# Mutating a nanobody against an aminomethyltransferase folate-binding domain-containing protein

The target is an aminomethyltransferase folate-binding domain-containing protein from Alphaproteobacteria.

Target sequence, possibly a single domain: MDDDTKVFGRVMRLPGFDGMIAERGPIHLVSDSGEEYLLIAALPDMPGDVETLALECEETFAPYIGRDLHMSGKILGSILWNAKLFECE

Starting nanobody, numbered sequentially along the chain: EVQLVESGGGLVQPGGSLRLSCAASGRTFSSHRMAWYRQAPGKGRELVAGINFLGTTYYADSVKGRFTISRDNAKNTLYLQMNSLRPEDTAVYYCAAIVTRIGSDPSGPYSQYYYWGQGTLVTVSS

Modelled complex:
Amino acid sequence: MDDDTKVFGRVMRLPGFDGMIAERGPIHLVSDSGEEYLLIAALPDMPGDVETLALECEETFAPYIGRDLHMSGKILGSILWNAKLFECE
Amino acid sequence: EVQLVESGGGLVQPGGSLRLSCAASGRTFSSHRMAWYRQAPGKGRELVAGINFLGTTYYADSVKGRFTISRDNAKNTLYLQMNSLRPEDTAVYYCAAIVTRIGSDPSGPYSQYYYWGQGTLVTVSS
Repeated sequence: MDDDTKVFGRVMRLPGFDGMIAERGPIHLVSDSGEEYLLIAALPDMPGDVETLALECEETFAPYIGRDLHMSGKILGSILWNAKLFECE
Repeated sequence: EVQLVESGGGLVQPGGSLRLSCAASGRTFSSHRMAWYRQAPGKGRELVAGINFLGTTYYADSVKGRFTISRDNAKNTLYLQMNSLRPEDTAVYYCAAIVTRIGSDPSGPYSQYYYWGQGTLVTVSS
């Protein structure tokens, strides 16, 4: 495994400006300190639009919505790139 | 924690333009949804425009085509360009950062917490 950052938080979609959470769309890890990291399964040097990449990996993260868990990846700004569940042994 | 300071308000004639700025400080500016709200005298605070972490924008119908929200993450600054101003746009304008707060129980609820600036007054009058 790489020397990735480990982050604890809740997997969820963020409310829109109408106050509602959509049934589909990008998924985030929300830490208890208020960071809202967009979850992307790809490496940060991959070509592509960030929103498209987030939607392509929606199926990967959707099963964990509502869970508090540890994830690993590379934090660049508001995005957790190469995001994976970090399993504690 | 986020601190927000608005500037750029003032008196302007109908049809005029103003640009509001909101200087943000704090460790999580780029990860927050940001918005402009306004409050006219005797009325509630209403959402004017919003911008999310991806740069996707939202506008209230009353301002579409006239107002433009933008952000400069390098300067930690949120902007509202207001064109074709009308007397009905007179209000105190507030910058907001919107943060999701979660409880300690994973099955528990979440809430949205707002960090507010002090507001800047915009008066549109002949």

All structures and outcomes here are computed from predicted models of the interface, not measured.

## 1. T100M and Q112Y

Both mutations lie in CDR3. Binder T100 rests on target M12 and V30 and hydrogen-bonds to E36 through both backbone and side chain, while binder Q112 touches target P15.

With T100M and Q112Y assessed, the binder is predicted to underperform the parent sequence, here the starting nanobody, which is kept. The design cannot be placed reliably on the target. Methionine is longer than threonine and lacks its hydroxyl, a plausible cost, though the tyrosine may contribute.

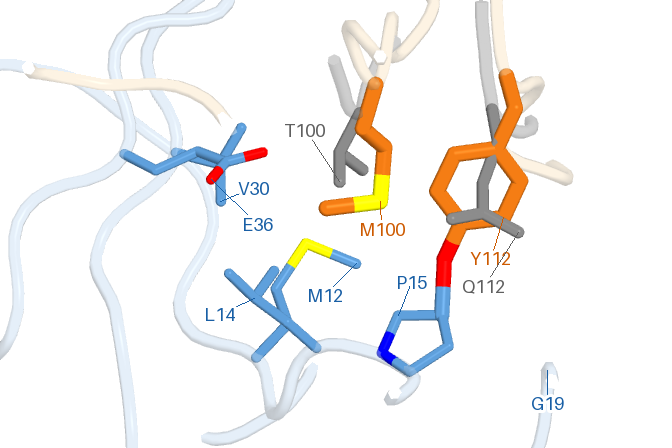
T100M and Q112Y near target M12, P15, V30 and E36, with old side chains gray, new ones orange and target residues blue. Dashes in these pictures mark polar contacts in a single prediction; only those that persist from model to model count as bonds in the text.

## 2. G50N and F53V

In CDR2, binder G50 grazes target F17, and binder F53 lies against target L14, H28 and L38.

With G50N and F53V, the binder's modelled hold on the target loosens greatly, and the pair is dropped. No dependable pose emerges. Valine may be too short to reach the surface that phenylalanine covers, and asparagine may crowd the space glycine leaves open.

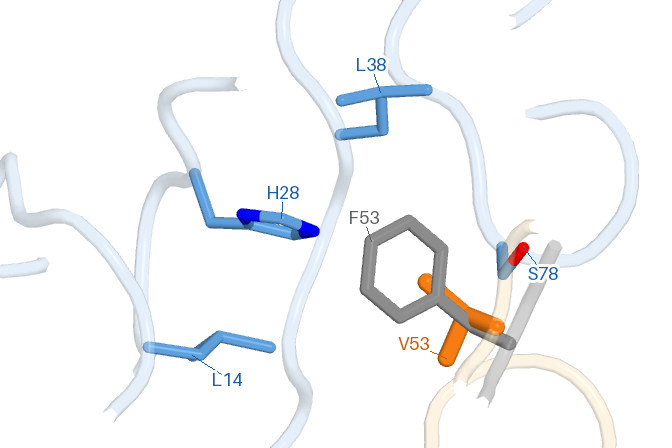
F53V beside target L14, H28, L38 and S78.

## 3. T28M and I102E

Binder T28, in CDR1, has no lasting contact with the target. Binder I102, in CDR3, sits on target R10 and V30.

In silico, this design's affinity declines steeply relative to the parent sequence, which stays. Its placement is uncertain. Although glutamate could in principle pair with target R10, putting a charge against nonpolar V30 probably costs more than that pairing returns. T28M cannot be excluded as a cause.

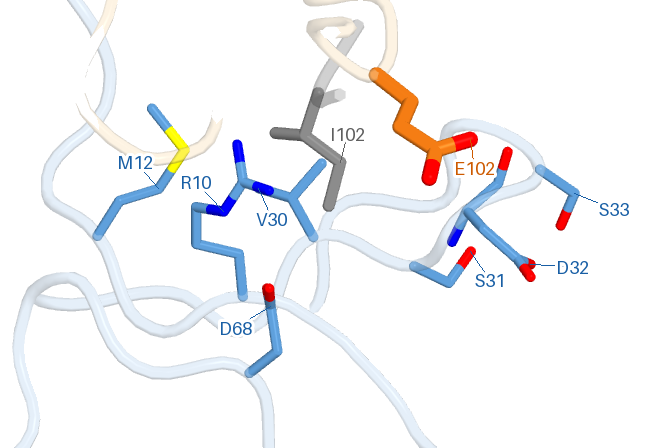
I102E with target R10, V30 and their neighbors.

## 4. I98N and S104Y

In CDR3, binder I98 leans on target F17, and binder S104 only brushes target R10 and D68.

The predicted binding outcome, compared with the parent sequence, is a large loss, and neither mutation is kept. The model finds no convincing arrangement. Target F17 also meets binder R33, L47 and Y58, so a polar asparagine could spoil a largely hydrophobic cluster. The bulky tyrosine may also disturb the loop.

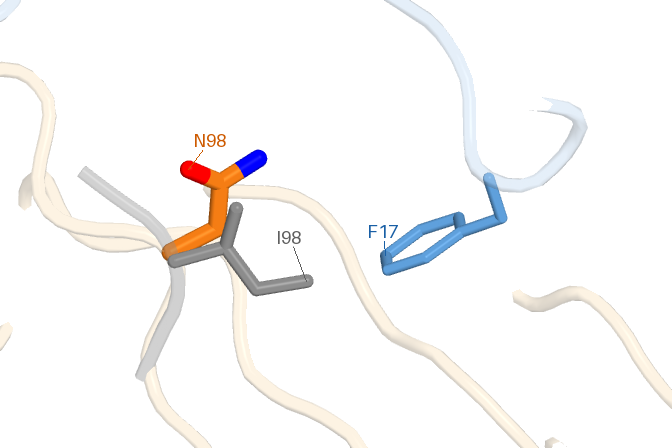
I98N beside target F17, with the design laid onto the parent's pose.

## 5. L54F and I102V

Binder L54, in CDR2, touches only target E51, while binder I102 covers target R10 and V30.

With L54F and I102V applied, binding is predicted to be enhanced, and this design becomes the parent sequence. F54 reaches target P26 and L38 as well as E51, while V102 keeps only R10. Binder F53 shifts from target L14 and H28 to I79. The broader nonpolar contact of the new ring is a likely benefit, although the two mutations are not separated.

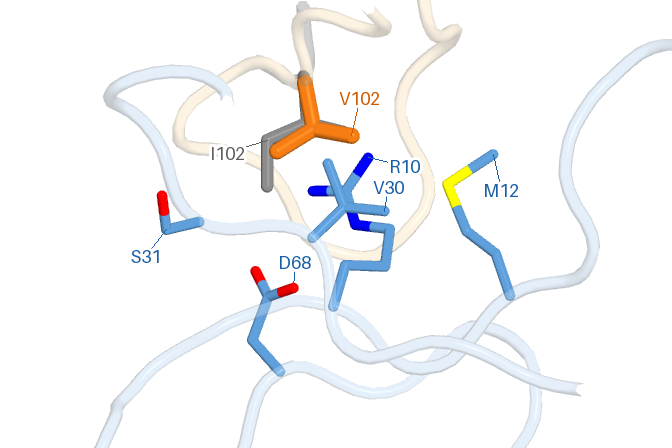
I102V among target R10, M12, V30, S31 and D68.

## 6. H32N and Y110R

Binder H32, in CDR1, lightly touches target E36. Binder Y110, in CDR3, spreads over target M12, P15 and I21.

On assessment of H32N and Y110R, the modelled binder falls far short of the parent sequence, which is retained. No trustworthy pose is available. The tyrosine's partners are all nonpolar, so they probably suit an aromatic ring better than a charged arginine. The part played by H32N is unknown.

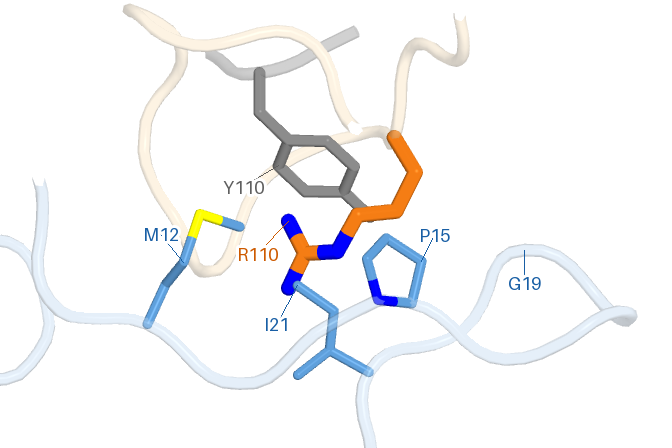
Y110R overlaid on the parent's pose, near target M12, P15, G19 and I21.

## 7. F54R and R101N

Binder F54 lies on target P26, L38 and E51. Binder R101, in CDR3, skims the target's D32, S33 and G34.

With F54R and R101N, the predicted hold on the target loosens sharply, and both are discarded. The binding geometry is unresolved. Target E51 might seem to invite an arginine, but its neighbors P26 and L38 probably favor a hydrophobic partner. R101N also removes a positive charge near target D32.

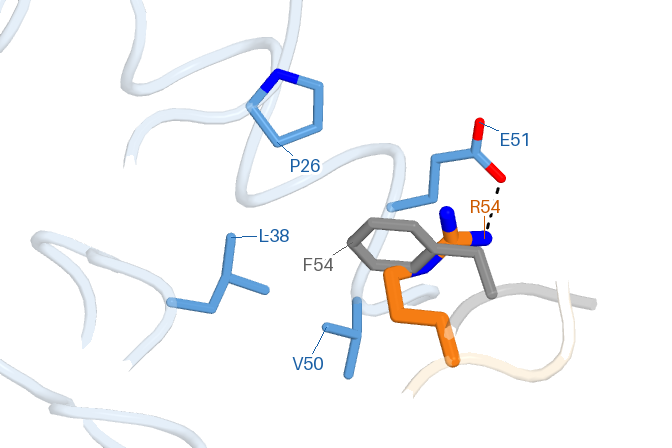
F54R with target P26, L38, V50 and E51.

## 8. S31E and F54N

Binder S31, in CDR1, makes marginal contact with target E36, and binder F54 again starts on target P26, L38 and E51.

In silico, affinity drops far below that of the parent sequence, which stands. The design has no well-defined pose. Small, polar asparagine is unlikely to replace the ring's packing, and the added glutamate may be repelled by this acidic target.

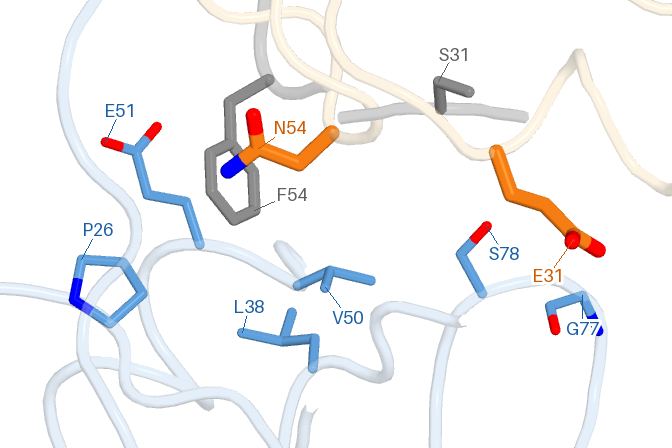
F54N and S31E near target P26, L38, E51 and S78.

## 9. S30E and F54L

Binder S30, in CDR1, forms a backbone hydrogen bond to target S78. F54L restores the original leucine in place of the ring on target P26, L38 and E51.

Against the parent sequence, the computed outcome is a loss, so the design is set aside. E30 merely grazes target G77, and L54 retains only E51. Binder F53 leaves target I79 for L14, P26 and H28. The result supports a role for the ring at 54, though the lost hydrogen bond could also matter.

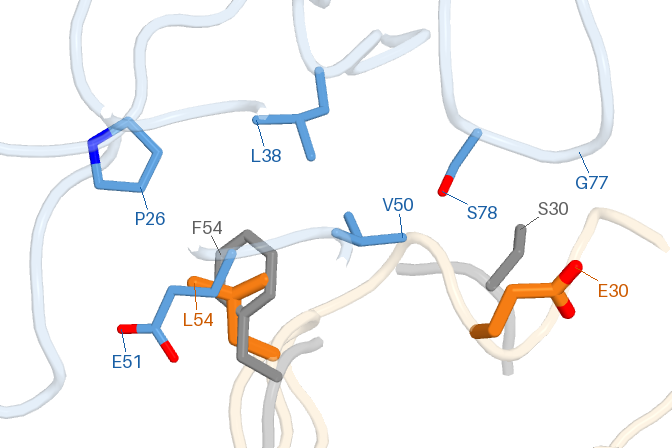
F54L and S30E near target P26, L38, E51, G77 and S78.

## 10. V102I and P106T

In CDR3, binder V102 contacts target R10, and binder P106 rests against target D68.

With V102I and P106T applied, binding is expected to be maintained, and the parent sequence is unchanged. I102 touches target R10, V30 and S31, T106 makes no persistent contact, and binder P109 gains a backbone hydrogen bond to target R10. Unless opposing effects cancel, valine and isoleucine serve about equally at 102, which points toward L54F as the source of design 5's gain.

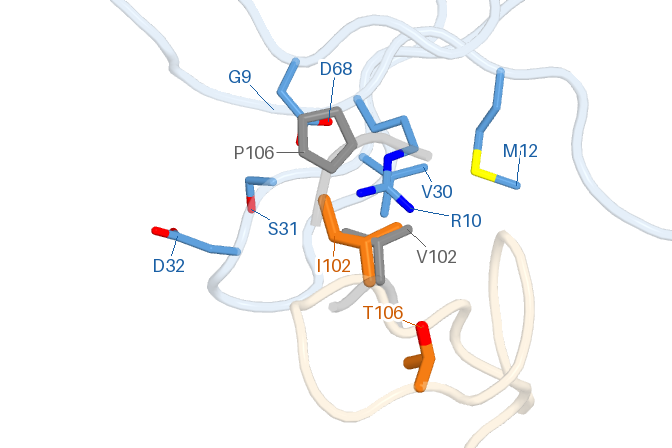
V102I and P106T with target R10, V30, S31 and D68.

## 11. F53M and G108E

Binder F53 now lies against target I79. Binder G108, in CDR3, is just within reach of target R10.

With F53M and G108E assessed, the binder is predicted to outperform the parent sequence by a wide margin, and it becomes the new parent. M53 settles on target L38, while E108 has no stable partner. Binder R101 gains contact with target D32, and binder V102 packs against target S31 and forms a backbone-to-backbone hydrogen bond with it.

Flexible methionine may fit better than a rigid ring, and replacing glycine may steady CDR3 against the target. Neither mutation can be credited alone.

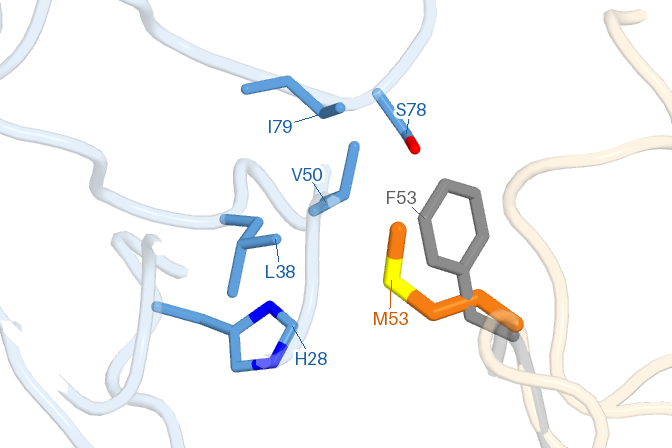
F53M among target H28, L38, V50, S78 and I79.

## 12. G103A and Y110D

The backbone of binder G103, in CDR3, hydrogen-bonds to target R10. Binder Y110 covers target M12, P15 and I21.

With G103A and Y110D, the computed hold on the target loosens, and the pair is not carried forward. A103 keeps the backbone bond, and D110 forms a salt bridge with target R10. Binder V99 and R101 lose their contacts along target D32 to G34. The new ion pair apparently does not make up for the lost packing.

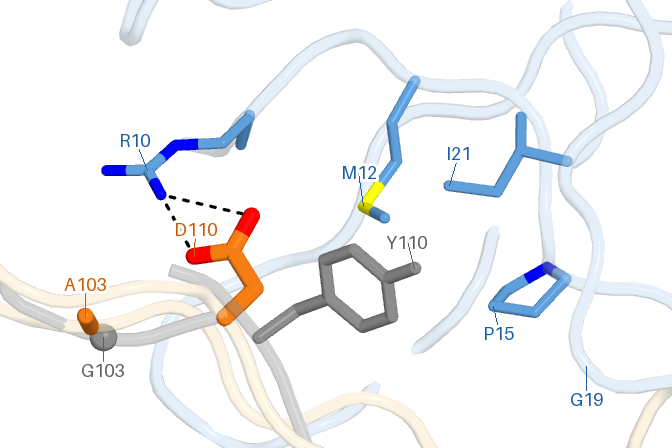
Y110D and G103A near target R10, M12, P15 and I21.

## 13. T56S and P109S

Binder T56, in CDR2, has no consistent target contact. Binder P109, in CDR3, hydrogen-bonds through its backbone to target R10.

In silico, affinity declines severely relative to the parent sequence, which remains. S56 still has no steady partner, and S109 only brushes R10. Binder D105 and P106 engage target R10 and D68 respectively, while binder R101 leaves target D32 and S33, and V102 loses its bond to target S31. Proline may hold the loop in a favorable shape, but the contacts do not fully explain so large a loss.

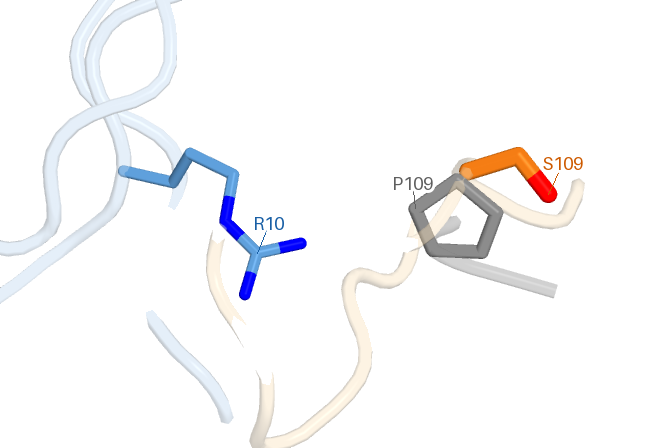
P109S beside target R10.

## 14. G103D and Y110P

Binder G103 offers its backbone to target R10, and the ring of binder Y110 spans target M12, P15 and I21.

The predicted outcome for G103D and Y110P, relative to the parent sequence, is a loss, and both are dropped. D103 preserves the backbone bond, but P110 reaches only M12. Binder V99, T100 and R101 lose contact with target G34, V30 and D32 respectively. As in design 12, poorer coverage of the nonpolar patch is a likely cause.

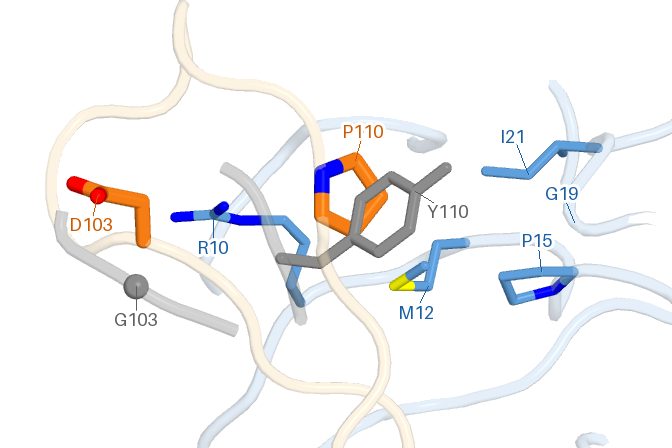
Y110P and G103D with target R10, M12, P15 and I21.

## 15. R33Q and G50E

Binder R33, in CDR1, forms a salt bridge with target E36, hydrogen-bonds to the backbone of P15 and lies along F17. Binder G50 sits at the edge of that same ring.

With R33Q and G50E applied, binding is expected to be greatly reduced, so the parent sequence is kept. The complex cannot be modelled with confidence. Glutamine lacks arginine's charge and reach, and glutamate may force a charge against target F17. Either could account for the result.

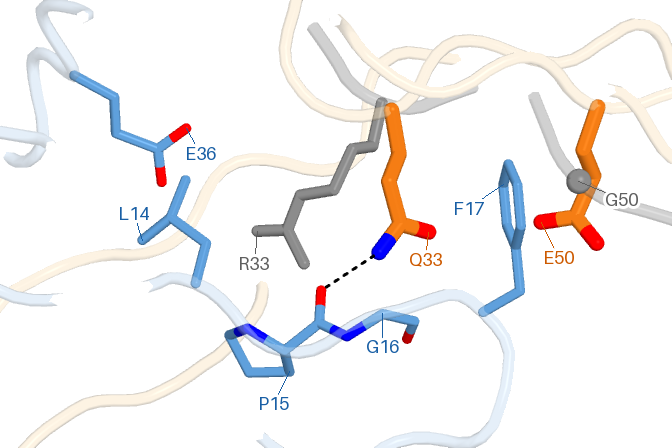
R33Q and G50E near target P15, F17 and E36.

## 16. R33Y and V102Y

Binder R33 links target P15, F17 and E36. Binder V102 now nestles among target R10, V30, S31 and D32, with its backbone bonded to that of S31.

When R33Y and V102Y are assessed, the modelled binder badly underperforms the parent sequence and is discarded. Its position on the target is unclear. Tyrosine cannot form the salt bridge at 33, and it may be too large for the site at 102.

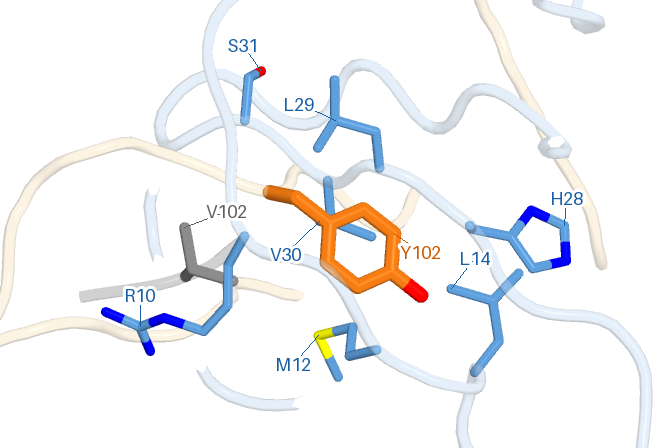
V102Y laid onto the parent's pose, near target R10, M12, V30 and S31.

## 17. M53F and T100V

M53F returns phenylalanine to the binder position touching target L38. Binder T100 rests on target M12 and V30 and hydrogen-bonds to E36.

With these mutations, the predicted hold loosens, and the parent sequence stays. F53 contacts target L38, S78 and I79. V100 keeps threonine's packing and backbone bond and adds target P15, but loses the side-chain bond to E36. Binder V99 and R101 also release target D32 to G34. Since valine nearly matches threonine in shape, the hydroxyl may be what matters, although the reversion at 53 could share responsibility.

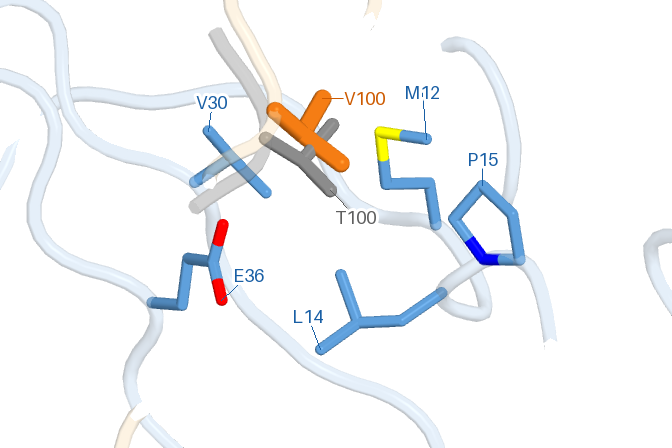
T100V among target M12, L14, P15, V30 and E36.

## 18. V102I and G103S

Binder V102 contacts target R10, V30, S31 and D32, and the backbone of binder G103 bonds to target R10.

In silico, affinity is on par with the parent sequence, which is retained. I102 keeps R10, V30 and D32 but loses its packing and backbone bond with S31. S103 preserves the bond to R10, and binder R101 leaves target D32 and S33. These modest mutations seem tolerated, which suggests that the R101 contacts and the bond to target S31 do not by themselves explain earlier losses.

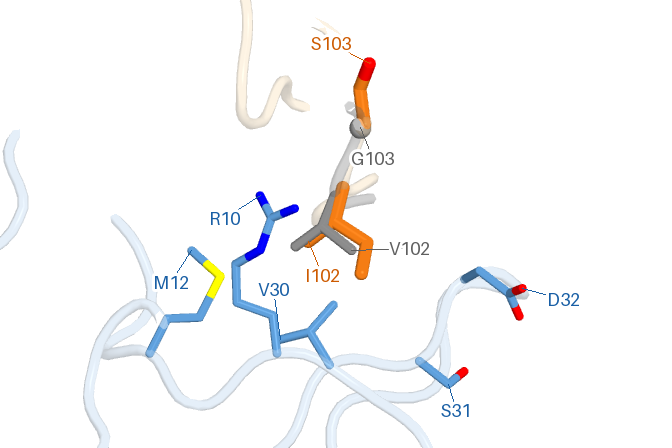
V102I and G103S near target R10, V30, S31 and D32.

## 19. R27W and R33Y

In CDR1, binder R27 has no sustained target contact in the parent sequence, whereas binder R33 engages target P15, F17 and E36.

The computed outcome, compared with the parent sequence, is a heavy loss, and neither mutation is adopted. No reliable pose results. Every design that replaces R33 fares much worse, whatever the accompanying mutation, which implicates the arginine's salt bridge and hydrogen bond without isolating them.

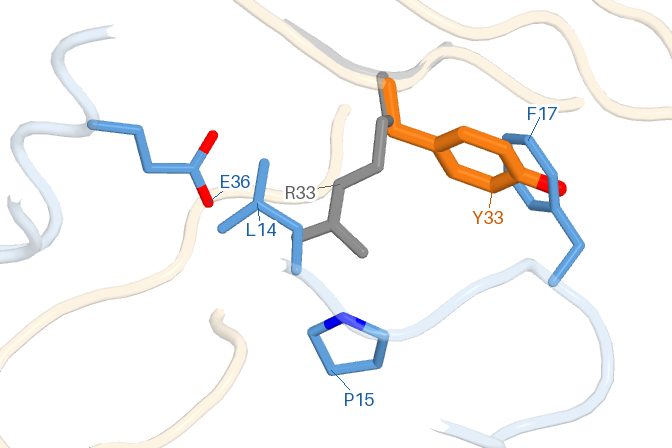
R33Y superposed on the parent's pose, with target L14, P15, F17 and E36.

## The resulting design and the target's preferences

The best design overall is design 11, which carries F53M, L54F, I102V and G108E. It is predicted to bind far better than the starting nanobody, and its interface is modelled with moderate confidence.

Final sequence: EVQLVESGGGLVQPGGSLRLSCAASGRTFSSHRMAWYRQAPGKGRELVAGINMFGTTYYADSVKGRFTISRDNAKNTLYLQMNSLRPEDTAVYYCAAIVTRVGSDPSEPYSQYYYWGQGTLVTVSS

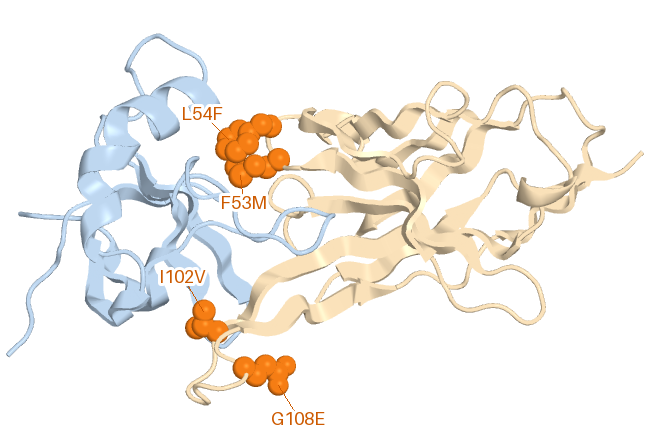
The final complex, with the target pale blue, the binder pale orange and side chains that differ from the start as orange spheres.

Because the mutations come in pairs, preferences at single positions are inferences. The predictions favor hydrophobic coverage of the target's nonpolar patches. In CDR2, this means methionine at 53 against target L38 and phenylalanine at 54 across P26, L38, V50 and E51. In CDR3, it means isoleucine at 98 against target F17, valine or isoleucine at 102 beside R10 and V30, and tyrosine at 110 over M12, P15 and I21.

They also favor keeping binder R33 and T100 as polar partners for target E36, and a CDR3 shape that presents the backbone of G103 and P109 to target R10. Glutamate at 108 accompanies the largest gain without a steady contact of its own.

The predictions disfavor replacing binder R33 or P109, putting charged or small polar residues at 54, 98 or 110, and putting a charge or a bulky ring at 102. An opposite charge nearby on the target appears to be too little reason to give up nonpolar packing.